# Mutating a nanobody against a blue copper domain protein

The target was a blue (type 1) copper domain-containing protein from Pseudomonadota. Its modelled binding site lay mostly on loops, and the binder was a nanobody of 125 residues.

Target sequence: MLMHKKRGSRVKVFGICLAFLLTPFVATKAYAGGYAQHQISIKGFEFVPKELQVSRGDTVVWVNHDIVPHSIVISSTEQAISPELESGETFIYVVGSSMAYECGLHPSMTGKLTIP

Starting nanobody: QVQLVESGGGSVQAGGSLRLSCAASGRTDSINVMAWFRQAPGKERENVAVIIVRGGKPYYAESVKGRFTISRDNAKNTVYLQMNSLKPEDTAVYYCAAVARQVVRVDPDGGYDYWGQGTQVTVSS

Predicted starting complex, target first:
């Protein structure tokens, strides 16, 4: 899993998850090979949505709408995967697995990415 | 289960000062964060200042840094906004807001759980 960091700049680096892209077709969902992009808003000391269903290889973008800094920390390892995100800053992440996370500054703020 | 009541609004000339108060009542032991927002006519509501209840750490919007001070009286469950060096662009309805642990979310897009009715601040040039 390649982690991306963003600090209010628009410099963005996507890591390559091992995935095969399938061209989308009307025929079946099995051929919709494009990766989705999801947004999670950080607002009111809350991740919105709190729980998000994703697929491996998808991109998740956190956007901090609070004037208070927030960060993304993996709950199981306590490893920060983002810097502190100031107001308006974003963090971009390529999904590798399901994960529960929290704000490193405010641990009662929790969220979850789920791969069905 | 938490009620927030603002007071202290009014009219002042540019360069003046006002002090807003927000009294919290009800299940106030669940409040983690208190904040001030403002909404000027025709504009989006914006966060002005935040205070983290535990530890009392304050945060400010860039537009008010150095002029506004948020503080809290724990004994009274009251948050204040001292507004100095007021400008006409500070004219708005000011709202107190709180984040608390809550079973029911009022706004599905996230945000603060409790809001006051608002108090008008008018700054004339």
């Amino acid at each position: 899993m390649l982690m991306h960091k963003k600090r209010g700049s628009r410099v963005k680096v996507f890591g390559i998850c091992l995935a095969f892209l399938l061209t989308p077709f009307v025929a079946t969902k099995a051929y919709a090979g494009g990766y989705a992009q999801h947004q999670i808003s950080i607002k009111g000391f809350e991740f919105v949505p709190k729980e998000l269903q994703v697929s491996r290889g998808d991109t998740v973008v956190w956007v901090n709408h609070d004037i208070v800094p927030h960060s993304i920390v993996i709950s199981s390892t306590e490893q920060a995967i983002s810097p502190e995100l100031e107001s308006g800053e974003t963090f971009i992440y390529v999904v590798g697995s399901s994960m529960a996370y929290e704000c490193g500054l405010h641990p009662s703020m929790t969220g979850k990415l789920t791969i069905p | 289960q938490v009620q927030l009541v603002e007071s202290g609004g009014g009219s002042v000339q540019a360069g003046g000062s006002l002090r807003l108060s927000c009294a919290a009542s009800g299940r106030t032991d669940s409040i983690n964060v208190m904040a001030w927002f403002r909404q000027a006519p025709g504009k989006e509501r914006e966060n002005v200042a935040v205070i983290i209840v535990r530890g009392g750490k304050p945060y400010y919007a860039e537009s008010v840094k150095g002029r506004f001070t948020i503080s809290r009286d724990n004994a009274k469950n009251t948050v204040y906004l001292q507004m100095n060096s007021l400008k006409p662009e500070d004219t708005a309805v000011y709202y107190c807001a709180a984040v608390a642990r809550q079973v029911v979310r009022v706004d599905p897009d996230g945000g603060y759980d409790y809001w006051g009715q608002g108090t008008q601040v008018t700054v004339s040039s």

All structures and binding effects described here were computed, not measured. Residues are numbered sequentially along each chain, not by an antibody scheme.

Initially, binder Val33 in CDR1 and Val50 and Ile52 in CDR2 rested against target Phe45. Val50 also met target Ile67 and Val68. Binder Asn47, in the framework, touched target Ile67, and binder Tyr59 covered target Val68 and Pro69. In CDR3, Tyr112 lay against target Gly44, and Arg105 formed a salt bridge with target Glu46.

Each mutant was made from, and compared with, the best nanobody so far, called the reference.

## Val33 to Met, Pro108 to Tyr, Asp109 to Val

With these mutations, the modelled complex appeared far less stable than the reference. Val33 had contacted target Phe45, while the two CDR3 residues had only grazed the target. The mutant could not be placed reliably, so the responsible change remained unknown.

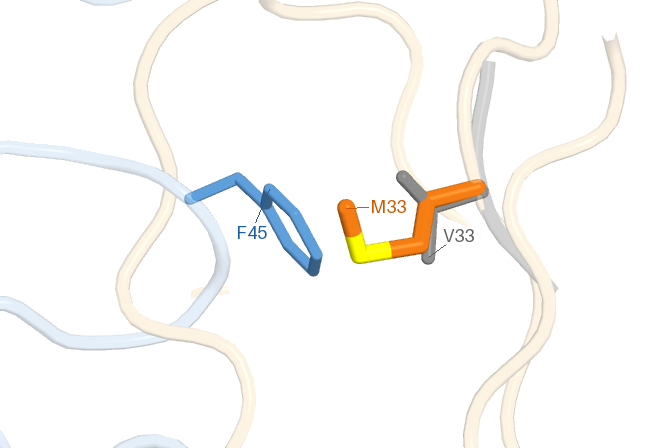
Val33 to Met beside target Phe45, overlaid on the reference pose, with the old side chain gray, the new one orange and the target blue. Here and below, any dashes link polar atoms that lie close in one sampled model; the text counts only contacts that most of the models share.

## Val106 to Asn, Pro108 to Ala

The predicted binding verdict on this CDR3 pair was an improvement. Position 106 had no lasting contact before or after, and Ala108 lost proline's faint touch on target Val48, so contacts did not explain the gain. This mutant became the reference.

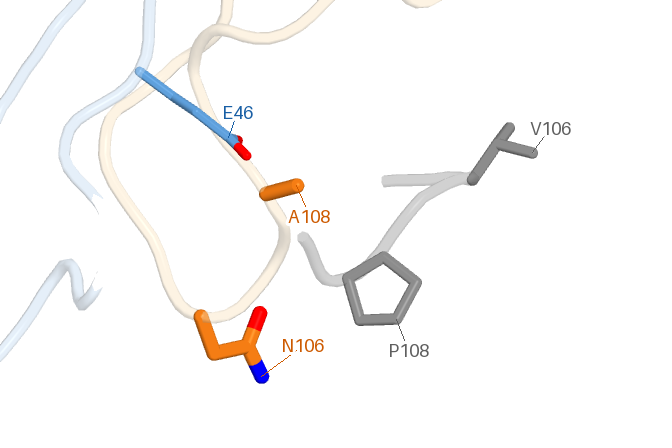
Pro108 to Ala and Val106 to Asn with target Glu46, the old binder overlaid on the new pose.

## Val50 to Ser, Ile52 to Thr

Should the binder carry these mutations, its affinity was predicted to fall sharply. Both CDR2 residues had leaned on target Phe45, and Val50 also on target Ile67 and Val68. No dependable pose emerged, plausibly because smaller, polar side chains covered this greasy patch poorly.

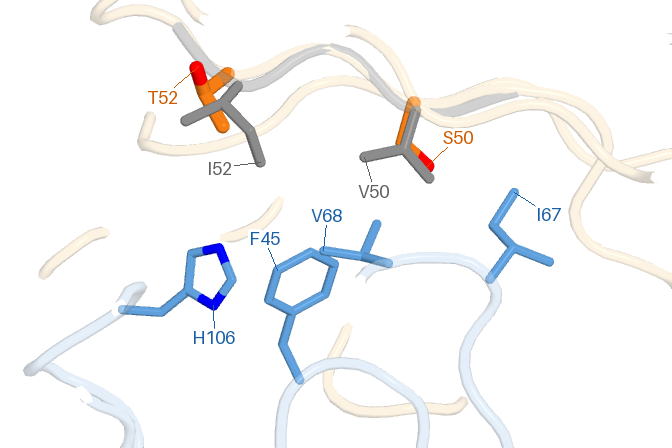
Val50 to Ser and Ile52 to Thr on the reference pose, with target Phe45, Ile67, Val68 and His106.

## Val50 to Ile, Asp109 to Gln

For this mutant, predicted association was strongly disfavored relative to the reference, and its placement was uncertain. Asp109 had made no persistent contact, whereas Val50 had sat among target Phe45, Ile67 and Val68. One extra carbon may have crowded that spot, though the two mutations were not separated.

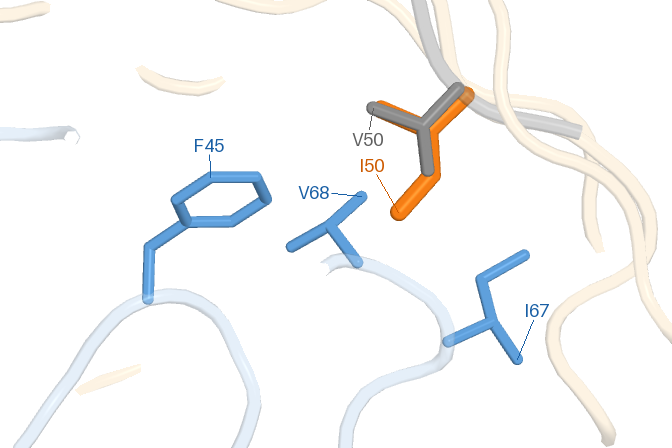
Val50 to Ile with target Phe45, Ile67 and Val68.

## Val33 to Ile, Val99 to Ile, Arg105 to Gly

When introduced together, these mutations improved predicted binding. Positions 33 and 99, the latter in CDR3, touched target Phe45 before and after, and the larger isoleucines perhaps covered its ring more fully. Arg105 had already lost its salt bridge in the reference, and glycine added no contact. No single mutation could be credited, and all three were carried forward.

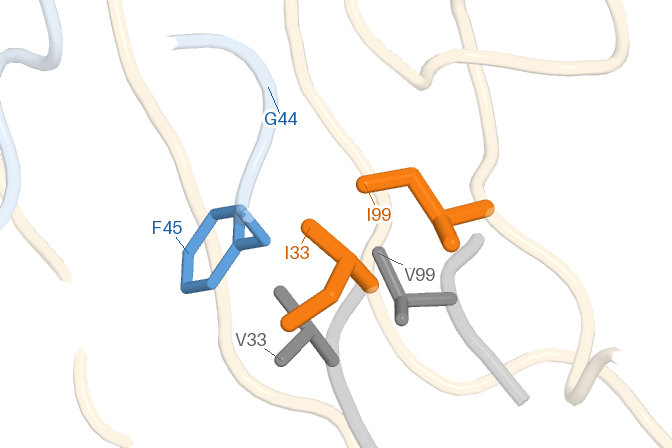
Val99 to Ile and Val33 to Ile with target Gly44 and Phe45.

## Asp113 to Asn

After this mutation, predicted affinity was higher. Neither side chain at this CDR3 position held onto the target, but its neighbors changed. Binder Asp109 gained a salt bridge with target Lys50, binder Gly111 formed a backbone-to-backbone hydrogen bond with target Phe45, and binder Tyr112 settled against that same residue as binder Ile52 drew away. Removing a negative charge may have let the loop reseat itself. This mutant became the reference.

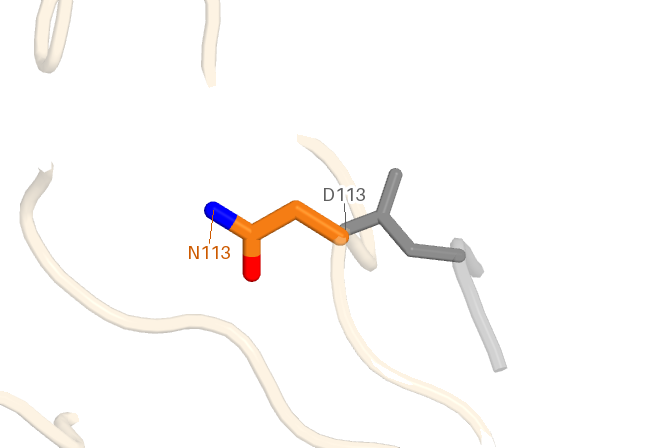
Asp113 to Asn, with no target residue near enough to show.

## Ile99 to Leu, Gly110 to Leu, Gly111 to Pro

With these CDR3 mutations, the modelled complex appeared far less stable than the reference, and the pose shifted. Leu99 still met target Phe45, but position 110 lost its light contacts, and Pro111 only brushed target Gly44 and Glu46, without glycine's hydrogen bond. Replacing two glycines with bulkier, less flexible residues may have distorted the loop.

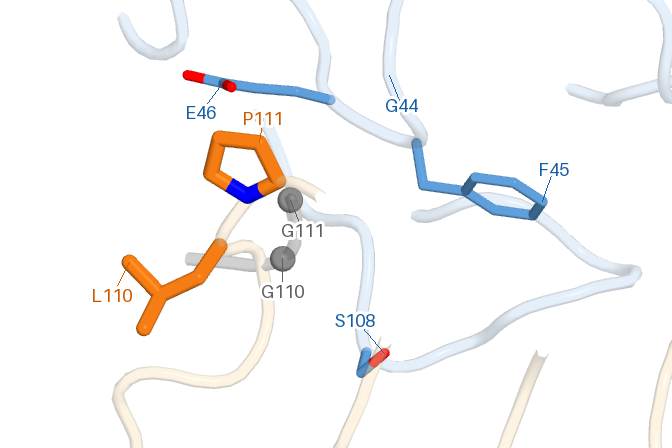
Gly111 to Pro and Gly110 to Leu with target Gly44, Phe45, Glu46 and Ser108.

## Gln102 to Gly, Asp107 to Ser

Here the verdict was that predicted binding worsened. Neither CDR3 position engaged the target before or after. Binder Gly111 exchanged its hydrogen bond with target Phe45 for one with target Glu46, which suggested a loop adjustment but did not clearly explain the loss.

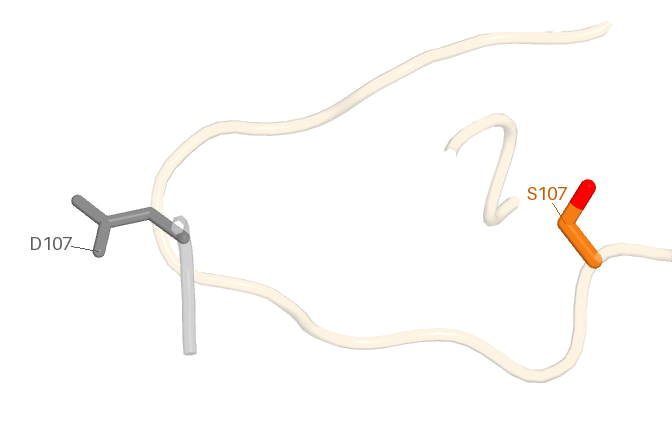
Asp107 to Ser, the old binder overlaid on the new pose, with no target residue nearby.

## Arg54 to Pro, Gln102 to Gly

Should the binder carry this pair, its affinity was expected to fall. Neither position 54, in CDR2, nor position 102 had steady contacts to account for it. Gln102 to Gly was shared with the previous mutant and might have loosened CDR3, but it was not tested alone.

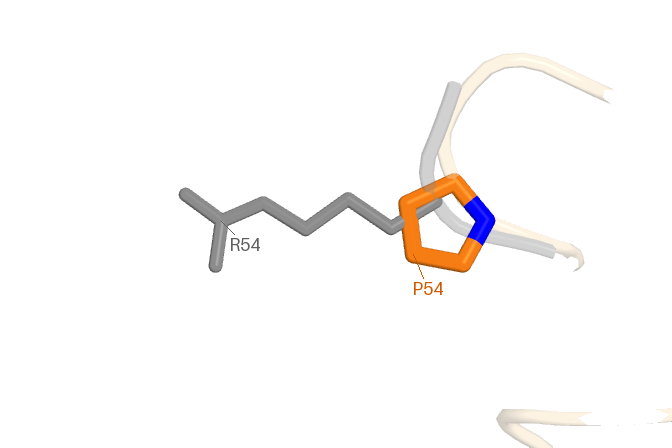
Arg54 to Pro, with no target residue close enough to draw.

## Tyr59 to Leu, Asp109 to Leu, Gly111 to Leu

For the binder carrying these leucines, computed association was heavily disfavored, and no trustworthy pose was found. Tyr59, in CDR2, had spanned target Ile67, Val68 and Pro69, Asp109 had paired with target Lys50, and Gly111 had bonded to the target backbone. The lost ring, the lost charge or the added bulk could each have contributed.

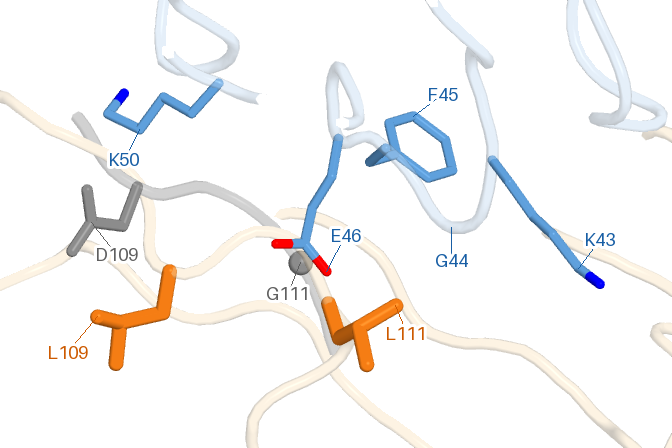
Gly111 to Leu and Asp109 to Leu on the reference pose, with target Lys43, Gly44, Phe45, Glu46 and Lys50.

## Val50 to Met, Ala108 to Arg

When introduced into the reference, these mutations severely impaired predicted binding and left the pose unresolved. Methionine may have been too long for valine's place on the hydrophobic patch. Alternatively, since Ala108 had skimmed target Lys50, Ser108 and Thr110, arginine may have brought bulk and like charge too near the lysine.

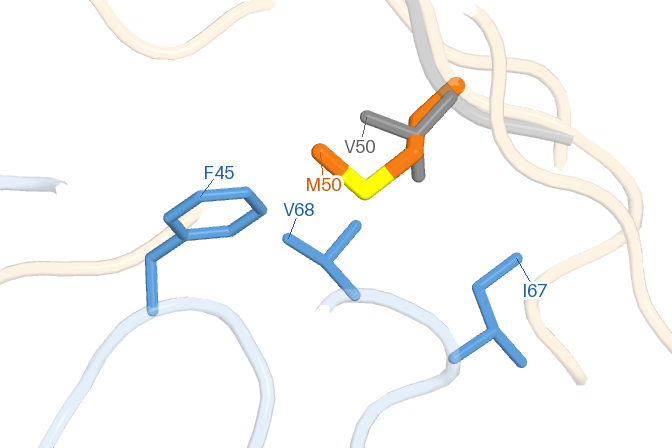
Val50 to Met on the reference pose, with target Phe45, Ile67 and Val68.

## Tyr59 to Asn, Tyr112 to Thr

After these mutations, predicted affinity was much lower, with no convincing placement of the binder. Tyr59 had covered target Ile67 through Pro69, and Tyr112 target Gly44 and Phe45. Short polar side chains probably could not replace the broad faces of these rings, though either loss might have dominated.

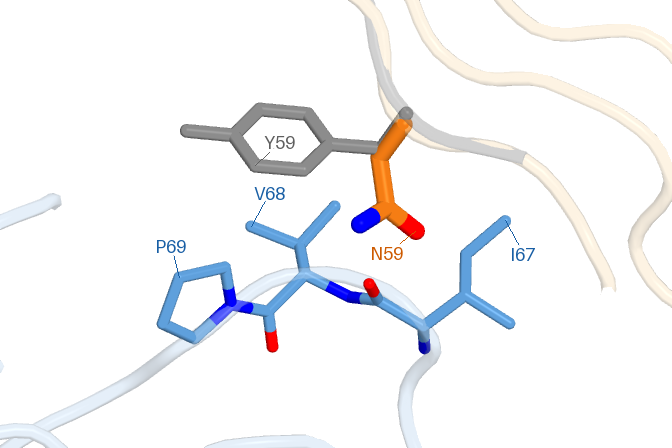
Tyr59 to Asn on the reference pose, with target Ile67, Val68 and Pro69.

## Ile33 to Leu, Ile52 to Lys, Gly110 to Leu

Carrying these mutations, the modelled complex appeared much less stable than the reference. Leu33 and Leu110 kept their predecessors' contacts, while Lys52 lost a light touch on target Phe45 and His106. Binder Val50 parted from target Phe45, and the hydrogen bond of binder Gly111 moved to target Glu46. New charge or bulk may have disturbed the fit around the ring.

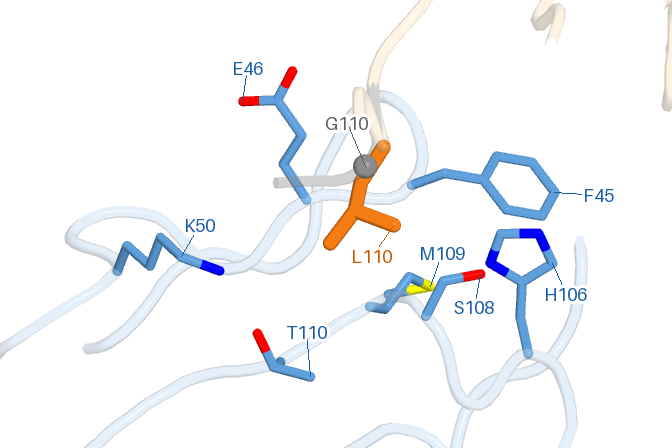
Gly110 to Leu with target residues including Phe45, Glu46, His106 and Ser108.

## Asn32 to Thr, Arg101 to Ala

The verdict was that predicted binding held about steady, so the reference stayed. Neither position, in CDR1 and CDR3 respectively, had a lasting contact before or after. Binder Gly111 switched its backbone partner from target Phe45 to target Gly44 at no evident cost.

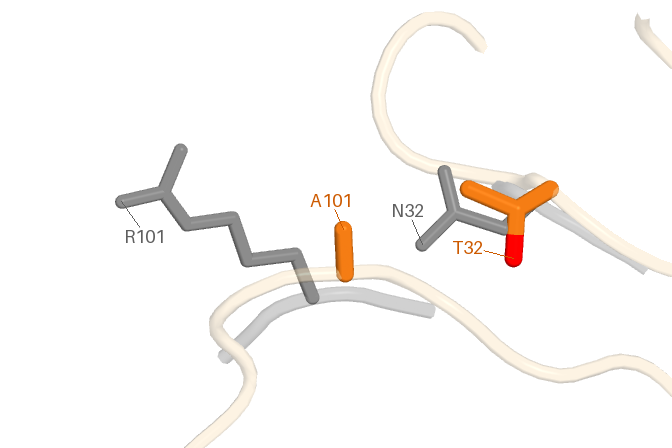
Asn32 to Thr and Arg101 to Ala, with no target residue in range.

## Asp29 to Ser, Arg101 to Ala

With this pair in the binder, affinity was predicted to stay about the same, and the reference was kept. Position 29, in CDR1, and position 101 remained without steady contacts. The salt bridge to target Lys50 and the backbone bond to target Phe45 both disappeared, suggesting that neither was essential.

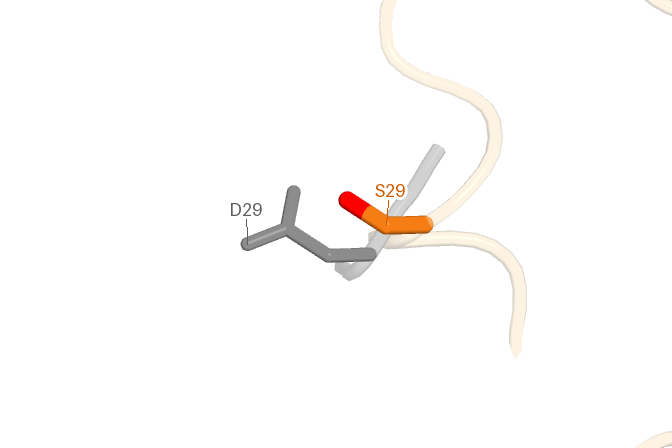
Asp29 to Ser, with no target residue near enough to show.

## The resulting design

The best design combined Val33 to Ile, Val99 to Ile, Arg105 to Gly, Val106 to Asn, Pro108 to Ala and Asp113 to Asn. Its predicted binding was far better than that of the start, although its interface was modelled with only moderate confidence.

Final nanobody: QVQLVESGGGSVQAGGSLRLSCAASGRTDSINIMAWFRQAPGKERENVAVIIVRGGKPYYAESVKGRFTISRDNAKNTVYLQMNSLKPEDTAVYYCAAIARQVVGNDADGGYNYWGQGTQVTVSS

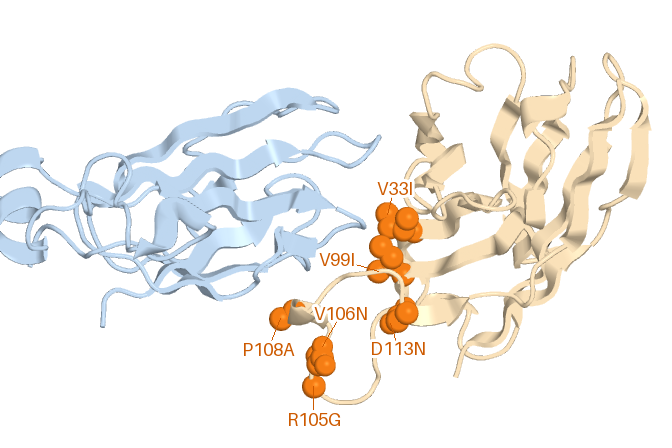
The final complex, with the target pale blue, the binder pale orange and side chains that differ from the start as orange spheres.

## What this target wanted from a binder

The predictions favored a hydrophobic collar around target Phe45, made of binder Ile33, Val50, Ile99 and Tyr112. Beside it, the ring of binder Tyr59 covered target Ile67 through Pro69, with binder Asn47 also touching the isoleucine. Binder position 50 seemed to need a compact nonpolar side chain, since mutants with serine, isoleucine or methionine all fared far worse, though each carried a second mutation.

In CDR3, the predictions favored asparagine over aspartate at 113, the only mutation tested alone, and keeping the glycines at 110 and 111. The polar contacts of binder Asp109 and Gly111 appeared more dispensable than the hydrophobic packing. Judging from combined mutations, the predictions argued against polar or charged residues at binder positions 50 and 52, bulk in place of those glycines, and loss of the tyrosine rings at 59 and 112.